The target is Rho termination factor-like N-terminal domain-containing protein, from bacteria.

Target sequence: MDYTYADLKKKNVADLREIAKAEGIQGYSQLNKEHLLEKICNELNIDMHVHHEVVGVDKKAIKQKIKDLKKKRDELIAAKNYDELAKVRRQIKRMKNRLRRAMV

Starting nanobody, numbered sequentially along the chain: EVQLVESGGGVVQPGRSLRLSCAASGFSIDIFATHWVRQAPGKGLEWIGNIHHSGKTDYNPSLKSLVTISRDDSTNTLYLQMNSLRAEDTAIYYCARSLSIRSSSDPGYMKYWGKGTLVTVSS

A model of the two together, with the target as the first chain:
Amino acid sequence: MDYTYADLKKKNVADLREIAKAEGIQGYSQLNKEHLLEKICNELNIDMHVHHEVVGVDKKAIKQKIKDLKKKRDELIAAKNYDELAKVRRQIKRMKNRLRRAMV
Amino acid sequence: EVQLVESGGGVVQPGRSLRLSCAASGFSIDIFATHWVRQAPGKGLEWIGNIHHSGKTDYNPSLKSLVTISRDDSTNTLYLQMNSLRAEDTAIYYCARSLSIRSSSDPGYMKYWGKGTLVTVSS
């Protein structure tokens, strides 16, 4: 079980400094908690934008993503770019499956 | 300085239980996942399981019914409870920590190792 943004956000600044030291992050001792948290997440590629999804599923965000992908799909059809179209269709299917699983 | 010290090994009869301890220093076991790994004579390393920063545990599916991992944050100590021991459980038992806060069951990702404690299961 890896750290999420929510897990890191709950840590105090001393704990975050211990993490930064172990991960080889430079300049951590001069950062406040918010900047340190951001730096750790950036270095470890931890997504700060979807931390609510660790606790639950944001149906509105999933629906918006599907809408954006369908727009891209229509552009790729018009451009006859069938290789990229296949990738986008798979992404739409995965997002629709996520939405179906989240519907209670 | 990161150090891990195992204890509690010895000779035990088949069917008995044994609890191993791992005293950790130089890091906090509630921040970094810690692992138990064993090596039977002439065999490779076998991951037993871990305890995550959250306190949740993961186990090697083949060993899950035989082992329990726990920790005591106040003493920074990791434990391995083993039940119904068999001759094939004879091994050197190590506690280990990865270099990163990212967890992995692959022993190749573990940088810090104790010296190990020998468990011999013999009738």

Every structure and outcome described here is a computed prediction, not a measurement.

## Step 1: F27K/I101Q

Is predicted binding tighter, looser or the same when the starting nanobody, the first template, takes F27K/I101Q?

Looser, so the template stays. In the binder, F27 of CDR1 only grazes target E18, while I101 of CDR3 nestles against target Y3, I19 and L44. The variant has no reliable pose. Polar glutamine probably suits that hydrophobic patch poorly, though F27K may contribute.

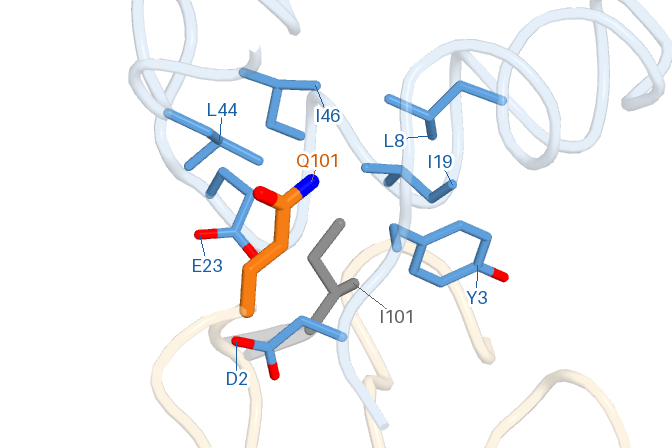
I101Q overlaid on the template's pose, with the old side chain gray, the new one orange, and target residues, including Y3, I19 and L44, blue. In every panel, a dashed line is a polar contact in that particular model; the text counts only contacts that most of the models share.

## Step 2: L99G/I101Y

Would L99G/I101Y be expected to mature affinity?

No, it erodes predicted affinity and is dropped. Binder L99 in CDR3 only brushes target A22 and E23, and the variant cannot be placed with confidence. Glycine may loosen the loop, or tyrosine may crowd the patch that binder I101 occupies.

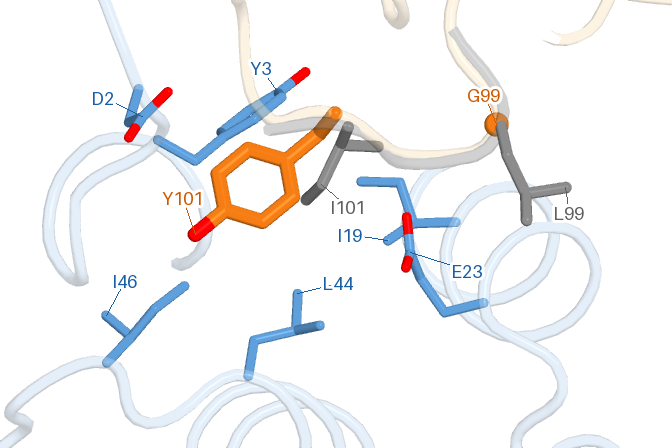
L99G/I101Y overlaid on the template's pose, near target Y3, I19, E23 and L44.

## Step 3: S100E/R102I

With S100E/R102I, is modelled binding increased, decreased or unchanged?

Decreased, and the template stands. In its CDR3, S100 hydrogen-bonds to target E23, while R102 lies against target L44 and bonds to its backbone. The variant's placement is uncertain. Adding a negative charge and removing a positive one plausibly works against this acidic surface.

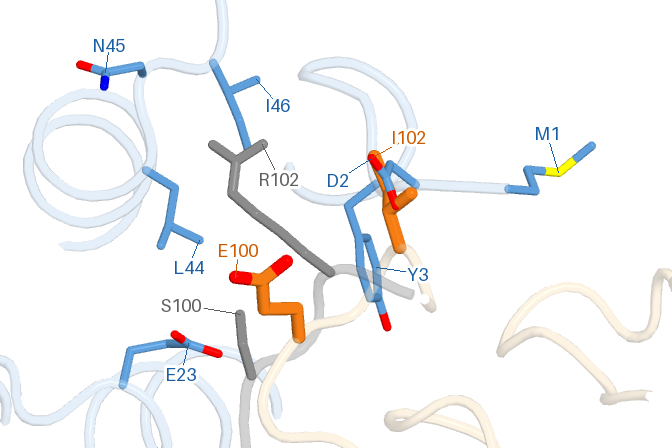
S100E/R102I overlaid on the template's pose, near target E23 and L44.

## Step 4: I101V

Can the I101V variant out-bind the template in the prediction?

Yes, it can, and it becomes the template. Valine keeps the packing against target Y3, I19 and L44 and the backbone hydrogen bond to target E23. Binder S103 gains a bond to the backbone of target D2. Being one carbon smaller, valine may let CDR3 settle closer.

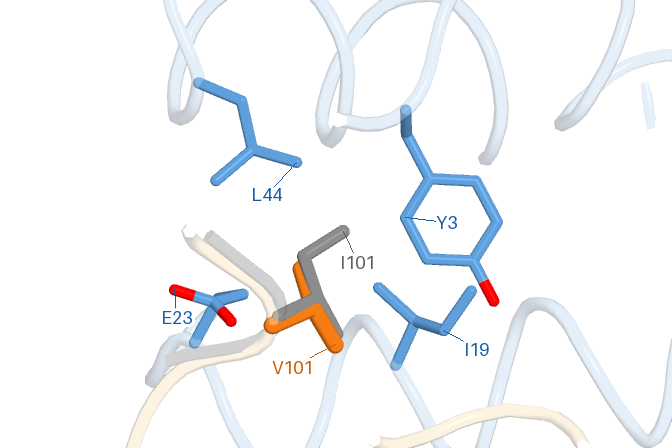
I101V among target Y3, I19, E23 and L44.

## Step 5: F32W/V101I

Does the F32W/V101I variant retain less predicted affinity than the template?

Yes, far less, and it is discarded. Binder F32 in CDR1 rests against target E18 and A22, but the variant finds no dependable pose. V101I undoes the previous gain, and the larger tryptophan may also fit poorly against the target helix.

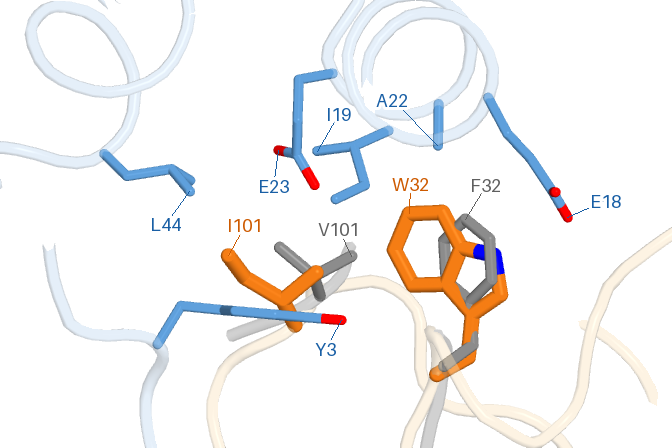
F32W/V101I overlaid on the template's pose, near target E18, I19, A22 and L44.

## Step 6: I31L/S54N

What is the computed verdict on I31L/S54N: tighter, looser or the same binding?

Tighter, and both mutations join the template. In CDR1, leucine keeps the backbone bond to target Y3 and the contacts with target D15 and E18, while trading target I19 for K11. CDR2 position 54 only skims target M1, before and after. Leucine's different branching may fit better, but neither mutation is tested alone.

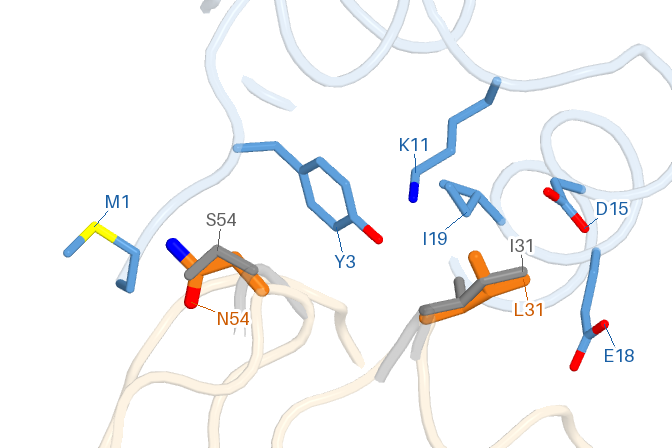
I31L/S54N with target M1, Y3, K11, D15, E18 and I19.

## Step 7: N54S/V101I

Would N54S/V101I count as affinity-maturing in the model?

No, it sharply erodes predicted affinity, so neither reversion is kept. Binder position 54 loses its faint contact with target M1. Isoleucine touches the same residues as valine, but binder R102 loses a hydrogen bond to the backbone of target E43. As in step 4, size at 101 may affect how neighbouring residues sit.

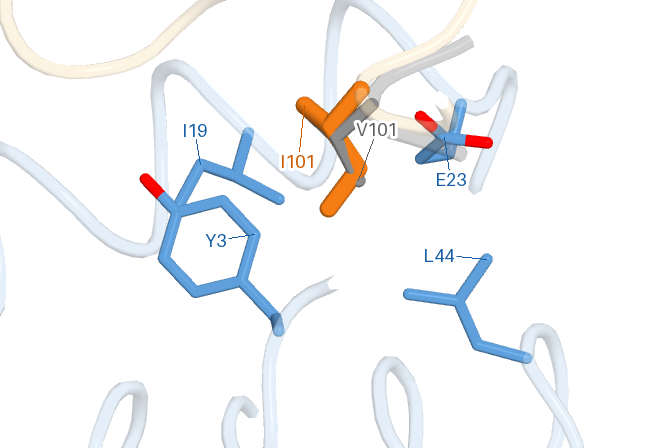
V101I among target Y3, I19, E23 and L44.

## Step 8: S28E/S103M

Does S28E/S103M leave predicted binding increased, decreased or unchanged?

Greatly decreased, and the template stays. Binder S28 in CDR1 hydrogen-bonds to target E18, and S103 in CDR3 bonds to target M1 and D2. No convincing pose emerges for the variant. Glutamate would probably repel target E18, and methionine lacks serine's bonding hydroxyl.

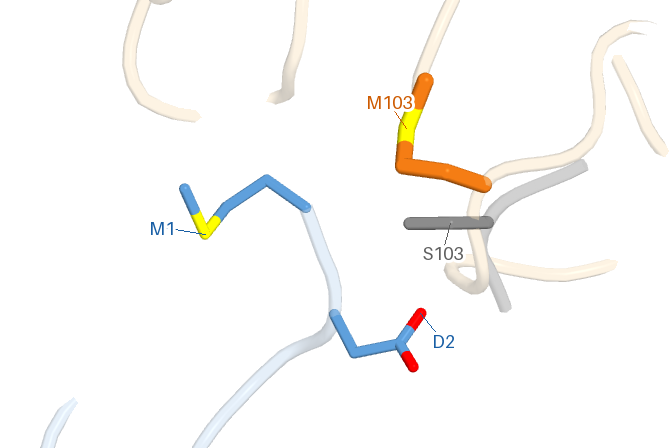
S103M overlaid on the template's pose, beside target M1 and D2.

## Step 9: H52W/S100N

Can H52W/S100N be expected to out-bind the template?

No, it roughly ties and is not adopted. In CDR2, tryptophan keeps histidine's packing against target M1 but loses the hydrogen bond to its backbone. Position 100 exchanges a bond to target E23 for packing against target A22 and E23, and binder S103 loses bonds to target M1 and D2. New packing may offset these losses.

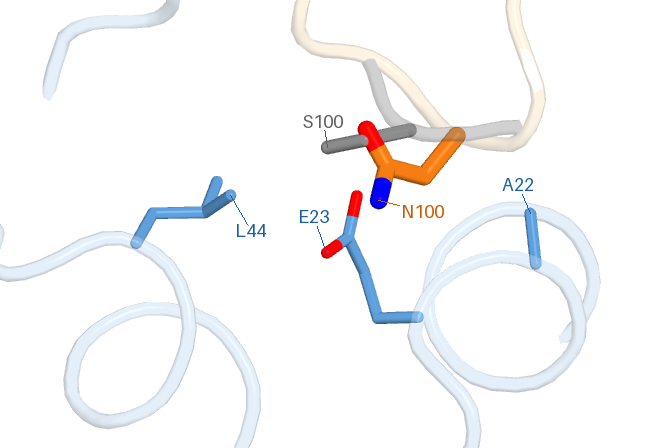
S100N near target A22, E23 and L44.

## Step 10: V101W

Does V101W hold less modelled affinity than the template?

Yes, far less, so valine stays. The variant has no trustworthy pose, and this time a single mutation is responsible. Tryptophan is hydrophobic but probably too large for the space that valine fills between target Y3, I19 and L44.

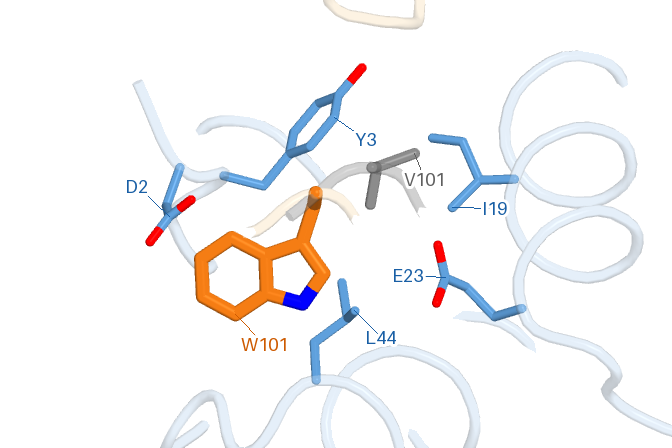
V101W overlaid on the template's pose, among target Y3, I19 and L44.

## Step 11: N54D/K56P

Is binding computed to be tighter, looser or the same with N54D/K56P?

Much looser, and the pair is dropped. Binder D54 and H53 gain hydrogen bonds to the backbone of target M1, but D54 sits near the like charge of target D7. Proline gives up most of lysine's contact with target M1, and binder S103 loses bonds to target M1 and D2. Repulsion or a constrained CDR2 may outweigh the gains.

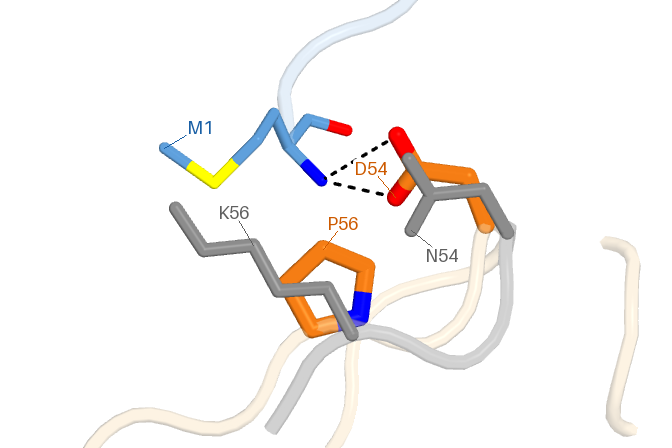
N54D/K56P beside target M1.

## Step 12: L31V/F32A

Is L31V/F32A predicted to be an affinity-maturing change?

No, it severely erodes predicted affinity, and the template stands. Together, binder L31 and F32 cover target K11, D15, E18 and A22. The variant cannot be reliably positioned, perhaps because the shorter side chains leave CDR1 too little surface to pack with.

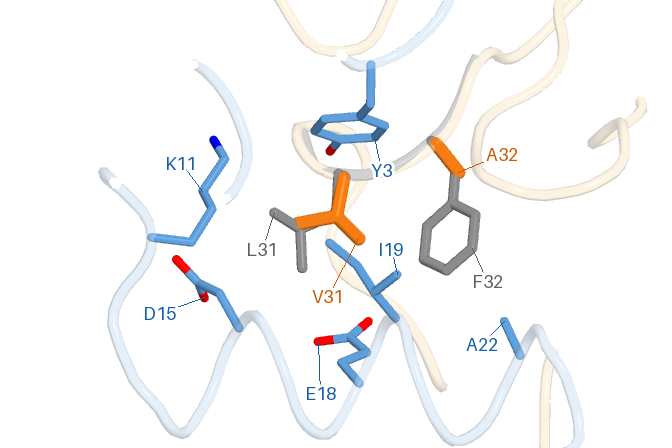
L31V/F32A overlaid on the template's pose, near target K11, D15, E18 and A22.

## Step 13: S28T/L99K

Is expected binding increased, decreased or unchanged by S28T/L99K?

Increased, and both mutations enter the template. Threonine preserves serine's backbone and side-chain hydrogen bonds to target E18, and lysine, like leucine, only brushes target A22. The contacts do not explain the gain, though a positive charge may suit the acidic surroundings.

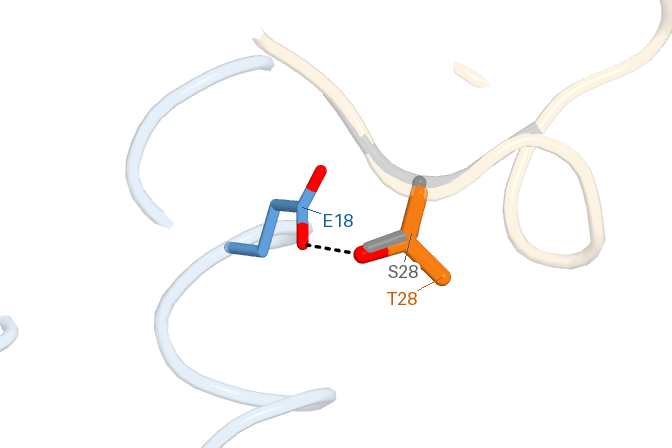
S28T beside target E18.

## Step 14: F27N/K56W

Can the F27N/K56W variant out-bind the template in the model?

No, it falls far short and is discarded. Binder position 27 still grazes target E18, and 56 still lies against target M1. Binder L31 loses packing with target I19, a contact that comes and goes between models. The contacts explain little, but F27 may help hold CDR1 in shape.

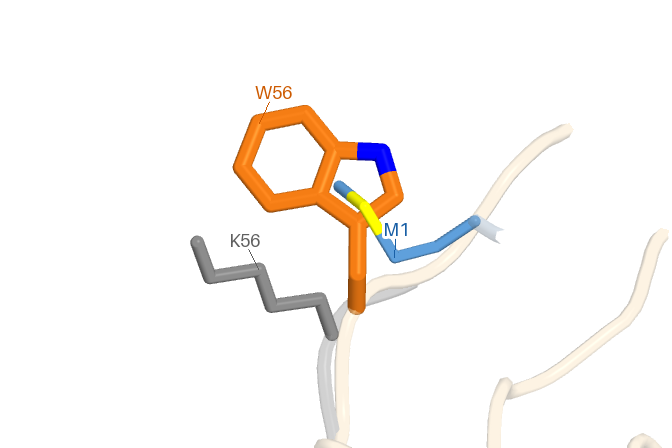
K56W beside target M1.

## Step 15: H53F/M110F

Does H53F/M110F retain less computed affinity than the template?

No, it holds more and becomes the template. In CDR2, phenylalanine keeps histidine's contacts with target Y3 and D7 and also reaches target D2, while binder S103 gains packing against target M1. CDR3 position 110 has no consistent target contact either way. Broader packing may help, as may an indirect effect of F110.

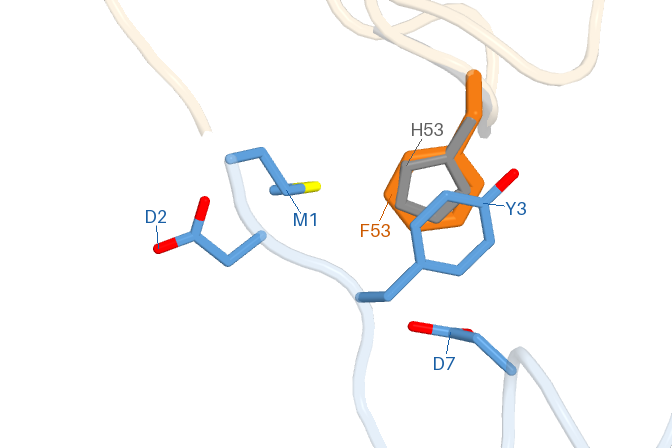
H53F with target M1, D2, Y3 and D7.

## Step 16: D30S/F53H

What is the predicted verdict on D30S/F53H: tighter, looser or the same binding?

About the same, so the template stays. In CDR1, D30 lightly touches target Y3 and K11, and serine skims only Y3. Histidine at 53 gives up target D2. Either D30S compensates, or F53 matters less than the previous step suggests.

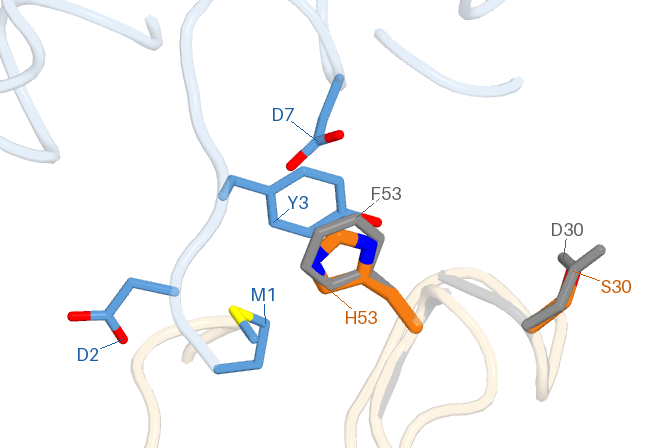
D30S/F53H near target D2, Y3 and D7, with the template overlaid on the variant's pose.

## Step 17: T28S/S103R

Would T28S/S103R mature affinity in the prediction?

No, it strongly erodes predicted affinity and is dropped. Serine at 28 keeps the bonds to target E18, but arginine at 103 replaces the hydrogen bonds to target M1 and D2 with glancing contact. Despite its complementary charge, arginine is probably too long here, though T28S may share in the loss.

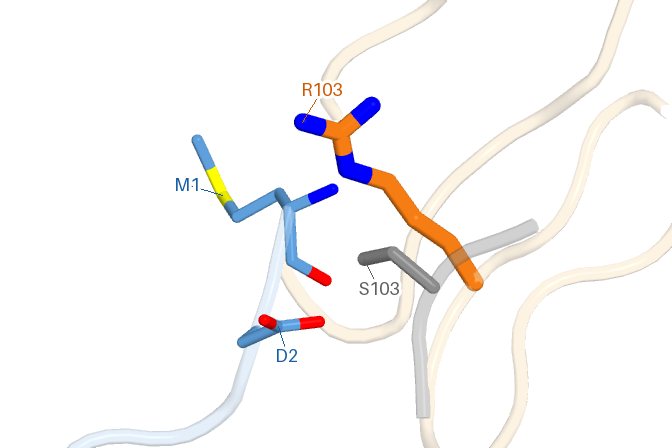
S103R beside target M1 and D2.

## What this target wants

The best design carries S28T/I31L/H53F/S54N/L99K/I101V/M110F. Its interface is confidently modelled, and it is predicted to bind far better than the starting nanobody.

Final sequence: EVQLVESGGGVVQPGRSLRLSCAASGFTIDLFATHWVRQAPGKGLEWIGNIHFNGKTDYNPSLKSLVTISRDDSTNTLYLQMNSLRAEDTAIYYCARSKSVRSSSDPGYFKYWGKGTLVTVSS

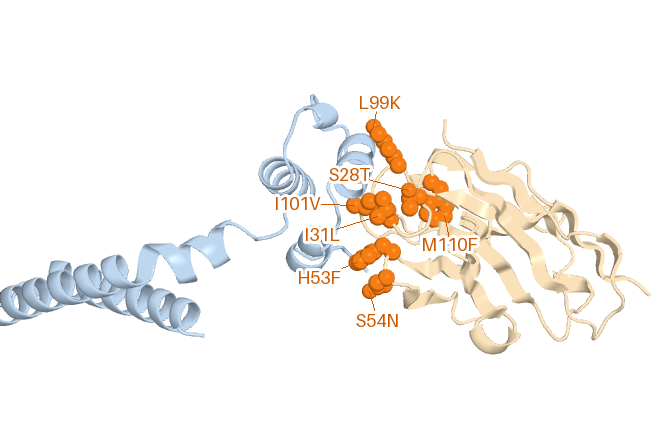
The final complex, with the target pale blue, the binder pale orange, and side chains that differ from the start as orange spheres.

The predictions favor a compact hydrophobic side chain at binder position 101, facing target Y3, I19 and L44. This is the firmest lesson, since single mutations place valine above both isoleucine and tryptophan. The other preferences are inferred from contacts and paired mutations.

Small hydroxyl side chains appear to suit the target's acidic residues: serine or threonine at 28 for target E18, and serine at 103 for target D2 and the backbone of M1. Binder S100 bonds to target E23, though asparagine may serve there, and R102 meets target E43 and L44. Larger side chains supply packing, with binder L31 and F32 along the target from K11 to A22, and binder H52, a ring at 53 and K56 around the target's N-terminus.

The predictions argue against bulk at 101 or 103, shrinking 31 and 32 together, and adding acidic side chains near target D7, E18 or E23. They also suggest keeping binder F27, since both variants that replace it fare worse despite its slight contact with the target.